# Side-chain edits to a nanobody against a NIPSNAP domain protein

This site on a NIPSNAP domain-containing protein from Actinomycetes poses a problem of mixed chemistry. Its helices present methionines, leucines and a phenylalanine close to charged side chains, with strands and loops alongside. A binder has to cover the nonpolar surface while leaving the polar groups either a partner or access to water.

All structures and outcomes here were computed, so statements about binding describe predicted interface quality and were never tested by experiment.

Target sequence: MNVYLPGEGPGQKKRAGPVQEGGTLSSYMLAQLQLKYGFANLARYEAAMATVRELFESQGITLVAGTVTQVGPLYEAFNLWEIEDQGHLERALRSMMLGDPRALEAMGELDATVEHEQTRFLGSLAFAGSPNTA

Starting nanobody: QVQLVETGGGLVQPGGSLRLSCTASGYTSIFYEMNWVRQAPGKGLEWLSGISWTGDTTYYVDSVKGRFTISRDNAKNTLYLQMNSLQPDDTAVYFCARGYYYGEILIFDYWGQGTQVTVSS

Structure prediction before any mutation:
């Protein structure tokens, strides 16, 4: 069942980034989640996401907003994360799996509370500027 | 609770192409990578290719580089394997598998039923 990954991933696509003058570009990840119904399920999801947030922030990934839809589909959540790039996200995920047993627990809780998720990787448009600069 | 279903297998002549699909139902997310693994008749499992949930990072075993392309469509929750220049020794059952890293170890926790690919003249 367990499989060692043969070699490191040599064919990585380079991220196409815009050229920006006078500011810092940020990459974002938007997660759109359909949760299973019920207030108890929402509470369980929120606890798991609190753990995920703590672990991601330890790796330099910042939660910009965590939301639930108030008018629209029931038990729909959106999380907007600021990341350096997709490689940063991938390194963070691997580091979390080694460093903290709470990562696997949170993954299991998300398996139990979420019906499906869609994710988008986003860049800023010039009019919006960066929400934060380090 | 996660189900993976492969389609697109079949009989093809040497040098031909096929595209496999794997549709996931249930939860999958950024924590998981999707993978293609094959089992030739009488042989063990051979990992072929993996893709990050984002689709941006791809991995291949050397024997398929340049011939096979993994991709995914996030809107359809579907994983693809485009297979070109197929040869008889590509004949196998092809599985998709959801995996995650524990350190450098890739662990698969859900598998599809497999789809048969047969390359023969």

Numbering is sequential along each chain and follows no antibody scheme. In the starting design, which was the first baseline, Tyr27, Ile30 and Phe31 of CDR1 lay against mostly nonpolar target residues. CDR2 hydrogen-bonded to the target's Gln86, Glu90 and Arg94, and Arg98 of CDR3 formed a salt bridge with target Asp111.

## Y101F

Tyr101 in CDR3 rested against target Arg94, and this edit removed its hydroxyl. The variant came out level with the baseline in the prediction and was not kept. Phe101 made the same contact, which suggests that the ring did the packing and the hydroxyl added little.

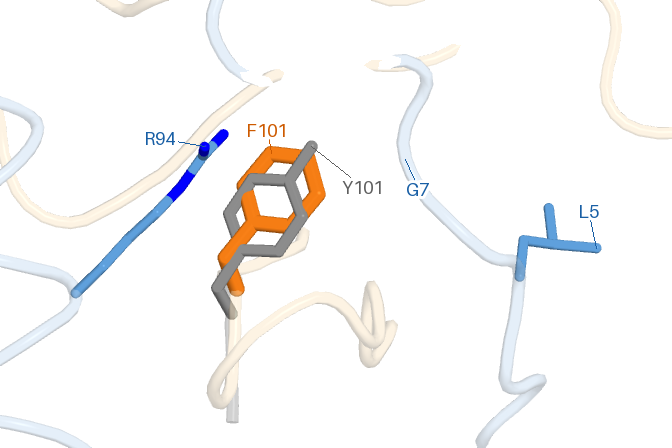
Y101F beside target Leu5, Gly7 and Arg94, with the old side chain in gray, the new one in orange and the target's residues in blue. The close-ups each come from a single predicted structure, whose polar contacts are dashed; only those that persist from model to model count as bonds in the text.

## L106T

Leu106 in CDR3, which only grazed target Val3 and Leu5, became threonine. This was predicted to weaken binding, so leucine stayed. The variant could not be placed reliably on the target, and such light contacts hardly explain the loss. Leucine may have helped support the shape of its own loop.

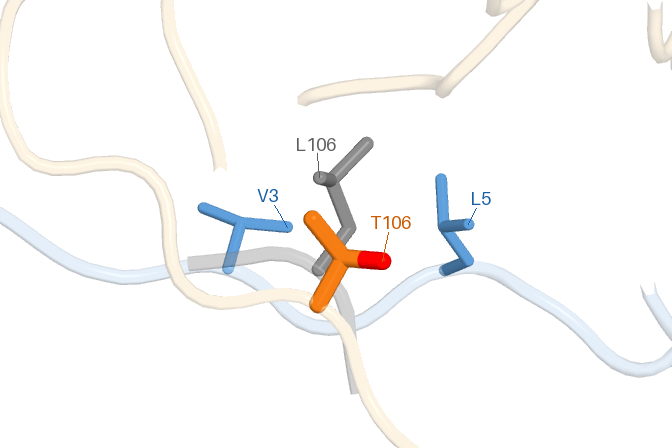
L106T with target Val3 and Leu5.

## D56L

Leucine replaced Asp56, a CDR2 residue in marginal contact with target Gln86. The variant came out ahead in the prediction and became the baseline. Leu56 packed against target Gln86 and Glu90. Both have methylene groups that a leucine can cover, and removing a negative charge near that glutamate probably helped too.

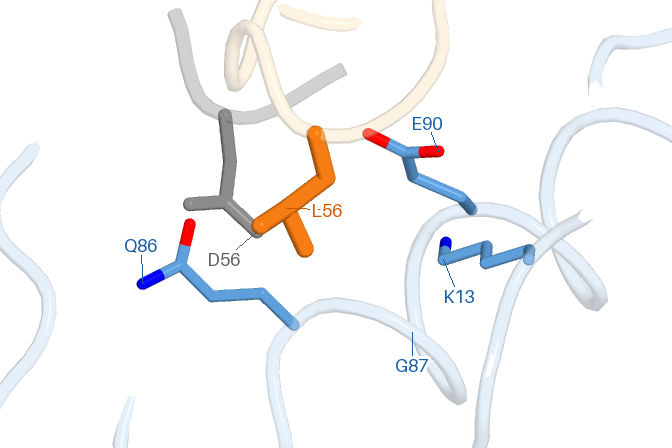
D56L among target Lys13, Gln86, Gly87 and Glu90.

## F108Y

Phe108 in CDR3 lay on target Val3 and Leu5, and the edit added a hydroxyl to its ring. Predicted binding was essentially unchanged, and phenylalanine was retained. Tyr108 met target Met1 instead, while the binder's Trp47 traded target Leu5 for Tyr4 and its Tyr102 reached target Gly99. The target's N-terminal stretch seemed to allow alternative arrangements of similar worth.

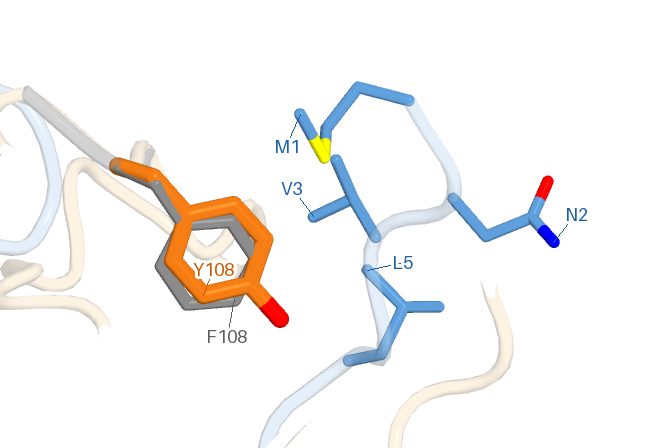
F108Y alongside target Met1, Asn2, Val3 and Leu5.

## F31L

Phe31 in CDR1, seated against target Val52, Leu93 and Met107, was exchanged for leucine. The variant fell behind in the prediction and was set aside. No dependable pose emerged, but leucine is smaller and lacks the flat ring, so it probably fitted this nonpolar pocket less well.

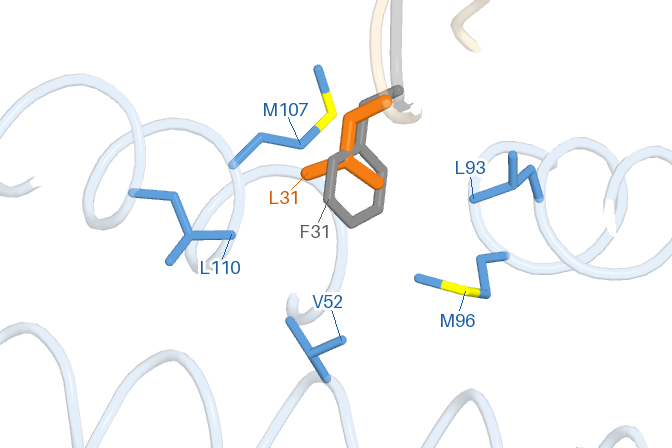
F31L among target Val52, Leu93, Met96, Met107 and Leu110.

## I105E

Ile105 in CDR3 packed against target Tyr4 and was changed to glutamate. The edit was predicted to strengthen binding and joined D56L in the baseline. Glu105 merely brushed target Leu5, so the contacts do not explain the gain. A partly exposed position may simply have suited a charged side chain.

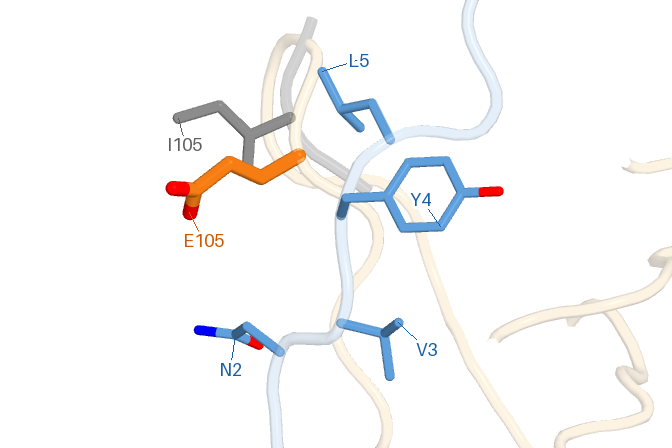
I105E next to target Asn2, Val3, Tyr4 and Leu5.

## E104V

Valine replaced the neighbouring Glu104, which lightly touched target Leu5 and Leu98. The prediction scarcely moved, and the baseline stood. Val104 found no lasting contact with the target, consistent with a peripheral position where neither side chain contributed much.

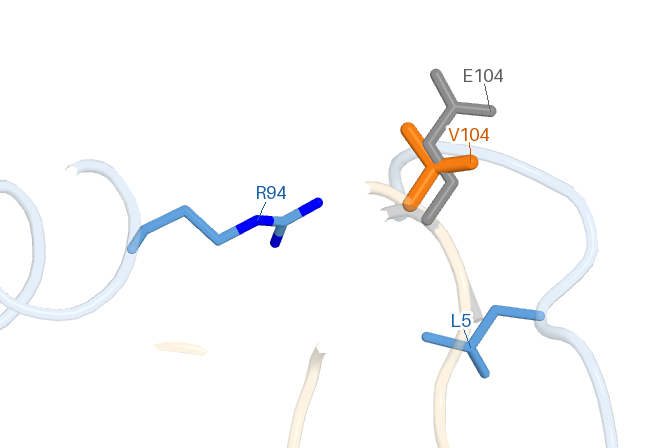
E104V with target Leu5 and Arg94.

## S29D

Ser29 in CDR1, just within reach of target Glu117, became aspartate. This variant came out far behind in the prediction and was dropped. Its placement on the target was uncertain. Repulsion between the new carboxylate and that glutamate is a plausible cause, as is a disturbance of the loop carrying the binder's Ile30 and Phe31.

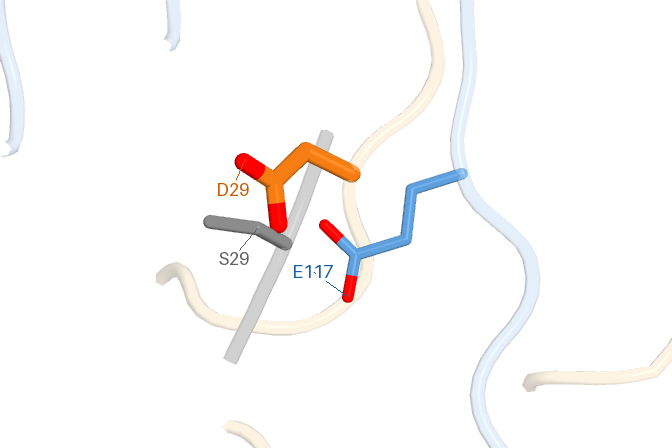
S29D near target Glu117, with the variant laid onto the baseline's pose.

## F31R

Arginine took the place of Phe31 and its ring contacts with target Val52, Leu93 and Met107. Binding was predicted to weaken greatly, and the edit was not kept. Arg31 still reached Leu93 and Met107 but not Val52, and the binder's Ile30 lost target Phe56. A new salt bridge from binder Glu33 to target Arg94 apparently could not offset the cost of a charge in nonpolar surroundings.

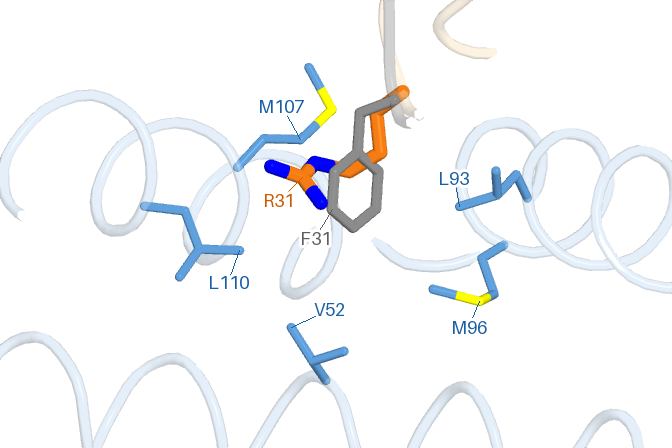
F31R amid target Val52, Leu93, Met96, Met107 and Leu110.

## F31D

The same Phe31, lying against target Val52, Leu93 and Met107, was changed to aspartate. The prediction put this variant far behind, leaving the baseline as it was. There was no trustworthy pose to inspect. A short carboxylate would be expected to leave the pocket underfilled and to be costly to strip of water.

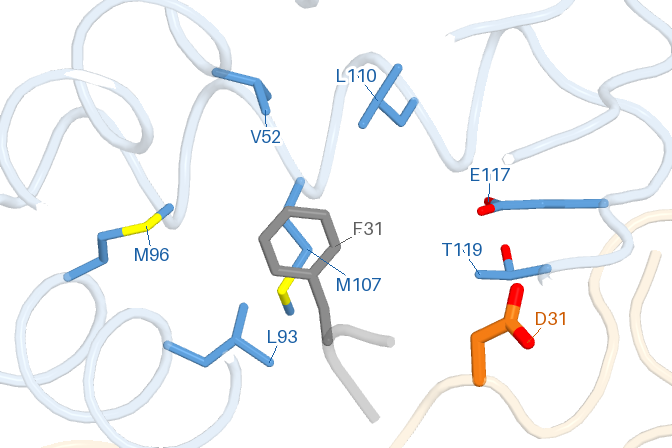
F31D laid onto the baseline's pose, with target Val52, Leu93, Met96, Met107, Leu110, Glu117 and Thr119.

## G103E

Gly103 in CDR3 skimmed target Met97 and Leu98, and the edit gave it a glutamate side chain. The variant came out ahead in the prediction and was carried forward. Glu103 made a backbone-to-backbone hydrogen bond with target Met97, packed on Leu98 and hydrogen-bonded to the backbone of Gly99.

Elsewhere, binder Phe31 reached target Leu110, binder Tyr59 bonded to target Arg94, and binder Glu104 settled on target Leu98. Replacing a flexible glycine may have steadied CDR3 while supplying a partner for the target's loop.

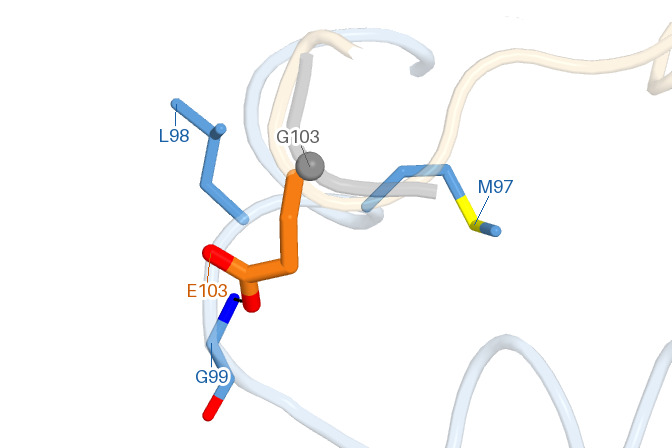
G103E beside target Met97, Leu98 and Gly99.

## W53Y

Trp53 in CDR2, which leaned on target Thr119, became tyrosine. This was predicted to strengthen binding, and the baseline took up the edit. Tyr53 kept the packing and added a hydrogen bond to the backbone of Thr119. The binder's Ile30 also reached that threonine, although its Thr54 stopped packing on target Glu90. The slimmer ring and its hydroxyl probably matched this strand better.

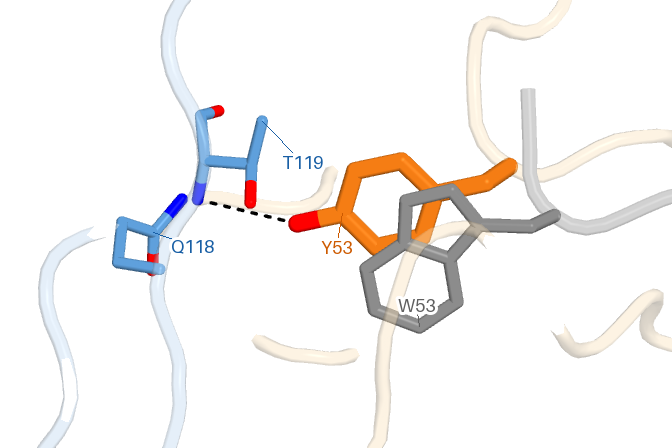
W53Y with target Gln118 and Thr119.

## Y59V

Tyr59 in CDR2 covered target Pro10 and Gly11 and hydrogen-bonded to Arg94. Shortening it to valine left predicted binding about the same, and tyrosine remained. Val59 had no persistent target contact, so the tyrosine's interactions, convincing as they looked, seem to have been worth little overall.

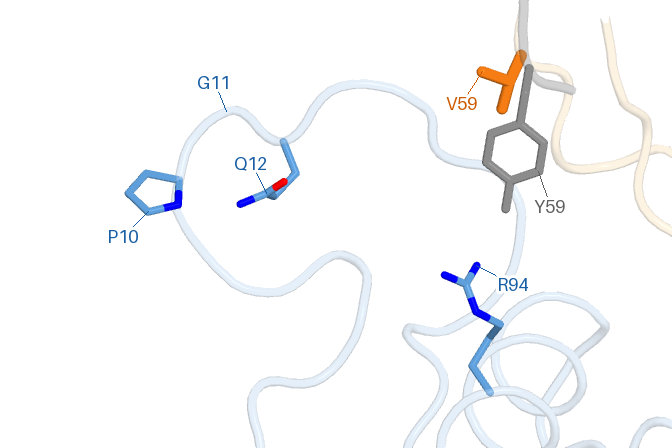
Y59V near target Pro10, Gly11, Gln12 and Arg94.

## F31Y

By now Phe31 touched target Val52, Phe56, Leu93, Met107 and Leu110, and this edit added a hydroxyl at its tip. The variant fell far behind in the prediction and was discarded. Tyr31 lost Val52 and Phe56, and the binder's Glu103 lost its hold on target Met97, Leu98 and Gly99.

Binder Glu33 gained a salt bridge to target Arg94, and binder Thr54 packed on target Glu90, without making up the difference. The pocket likely offered neither room nor a partner for the hydroxyl.

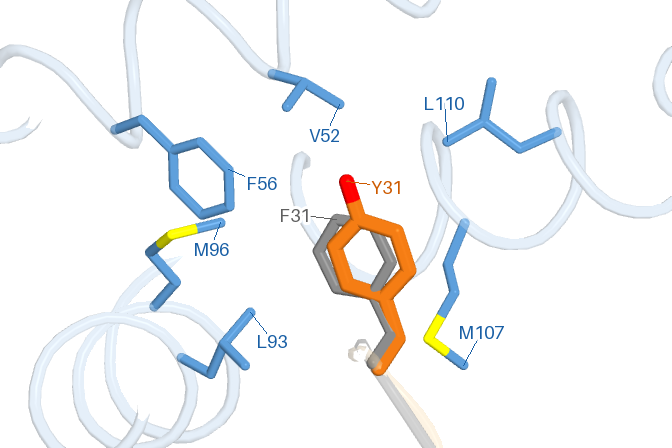
F31Y among target Val52, Phe56, Leu93, Met96, Met107 and Leu110.

## L56D

Leu56, now lying against target Lys13, Gln86 and Glu90, was returned to aspartate. The reversal was predicted to weaken binding, so leucine stayed. Asp56 made only glancing contact with target Gln12, Lys13, Lys14 and Gln86. Even with lysines nearby, nonpolar packing appeared more useful than a negative charge, in agreement with D56L.

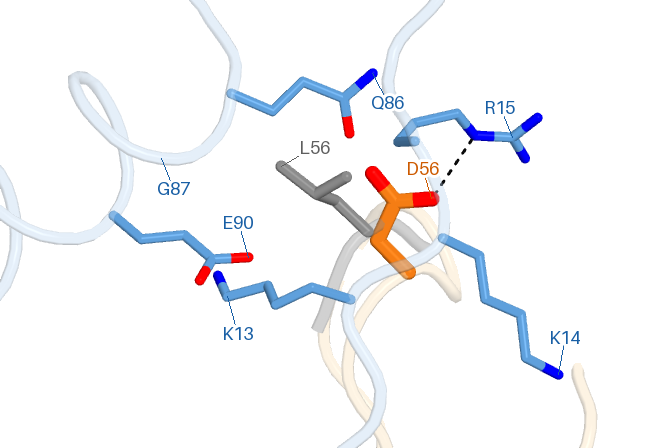
L56D with target Lys13, Lys14, Arg15, Gln86, Gly87 and Glu90.

## T28N

Thr28 in CDR1, in faint contact with target Glu117, became asparagine. The prediction was about even, and the edit was not adopted. Asn28 touched that glutamate just as lightly, as might be expected of a neutral polar swap at the rim. A close approach between binder Asp109 and target Asp111 disappeared without evident benefit.

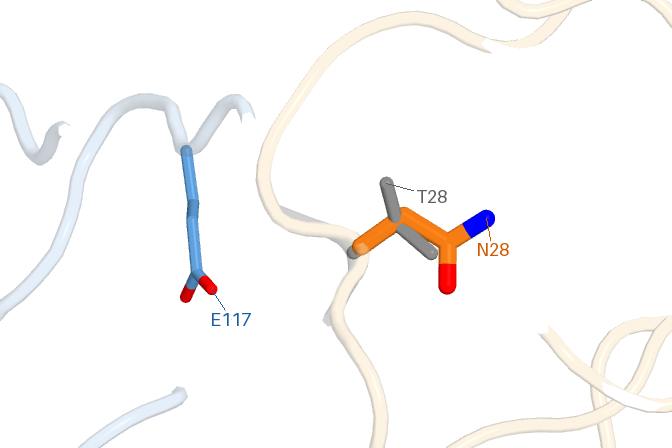
T28N beside target Glu117.

## S52G

Ser52 in CDR2 hydrogen-bonded to target Glu90, and glycine removed its side chain. The edit was predicted to weaken binding sharply, and serine was kept. Gly52 hardly reached Glu90, and the nanobody shifted on the target. Its Ile30 lost target Leu89 and Thr119, and its Leu56 lost target Glu90.

The binder's Tyr27, Phe31 and Tyr32 picked up target His116, Met97 and Asp111, respectively, but did not compensate. The serine probably helped fix the pose, through its hydrogen bond or by keeping CDR2 less flexible.

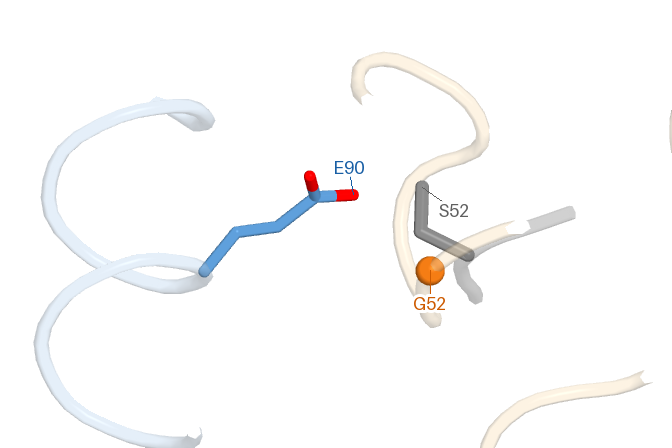
S52G next to target Glu90.

## The final design: W53Y, D56L, G103E and I105E

The best design overall was the baseline established with W53Y: QVQLVETGGGLVQPGGSLRLSCTASGYTSIFYEMNWVRQAPGKGLEWLSGISYTGLTTYYVDSVKGRFTISRDNAKNTLYLQMNSLQPDDTAVYFCARGYYYEEELIFDYWGQGTQVTVSS

It came out far ahead of the start in the prediction, with a confidently modelled interface. In this model, binder Glu105 packed against and hydrogen-bonded to target Tyr4, contacts that were absent when that edit first appeared.

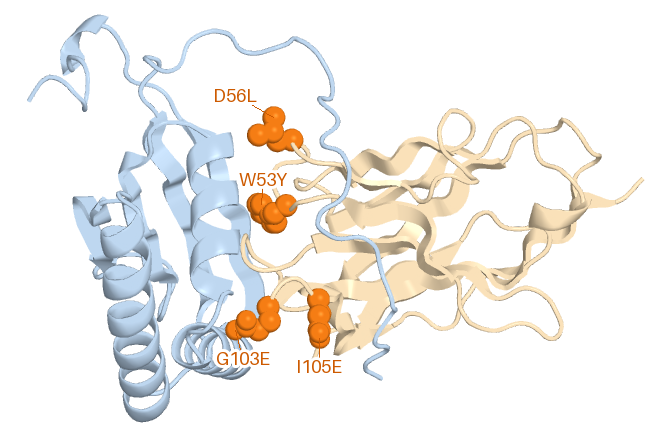
The whole final complex, with the target in pale blue, the binder in pale orange and the side chains that differ from the start as orange spheres.

## What this target wants from a binder

The predictions favor phenylalanine at binder position 31, in the pocket formed by target Val52, Phe56, Leu93, Met107 and Leu110. Leucine fell short there, and tyrosine, arginine and aspartate fell far short. The binder's Tyr27 and Ile30 extended this nonpolar contact and its Arg98 paired with target Asp111, though none of these was varied.

In CDR2, the predictions favor serine at 52 to bond with target Glu90, leucine at 56 to pack beside it, and tyrosine at 53 to reach the backbone of target Thr119. In CDR3, they favor glutamate at 103 against the target's Met97 to Gly99 segment and, for less clear reasons, glutamate at 105 and leucine at 106. Binder positions 28, 59, 101, 104 and 108 each tolerated the one replacement tried.

The changes to avoid, on these predictions, are polarity or charge at binder position 31, loss of the serine at 52, and aspartate at 29 or 56, each of which sits near a target glutamate.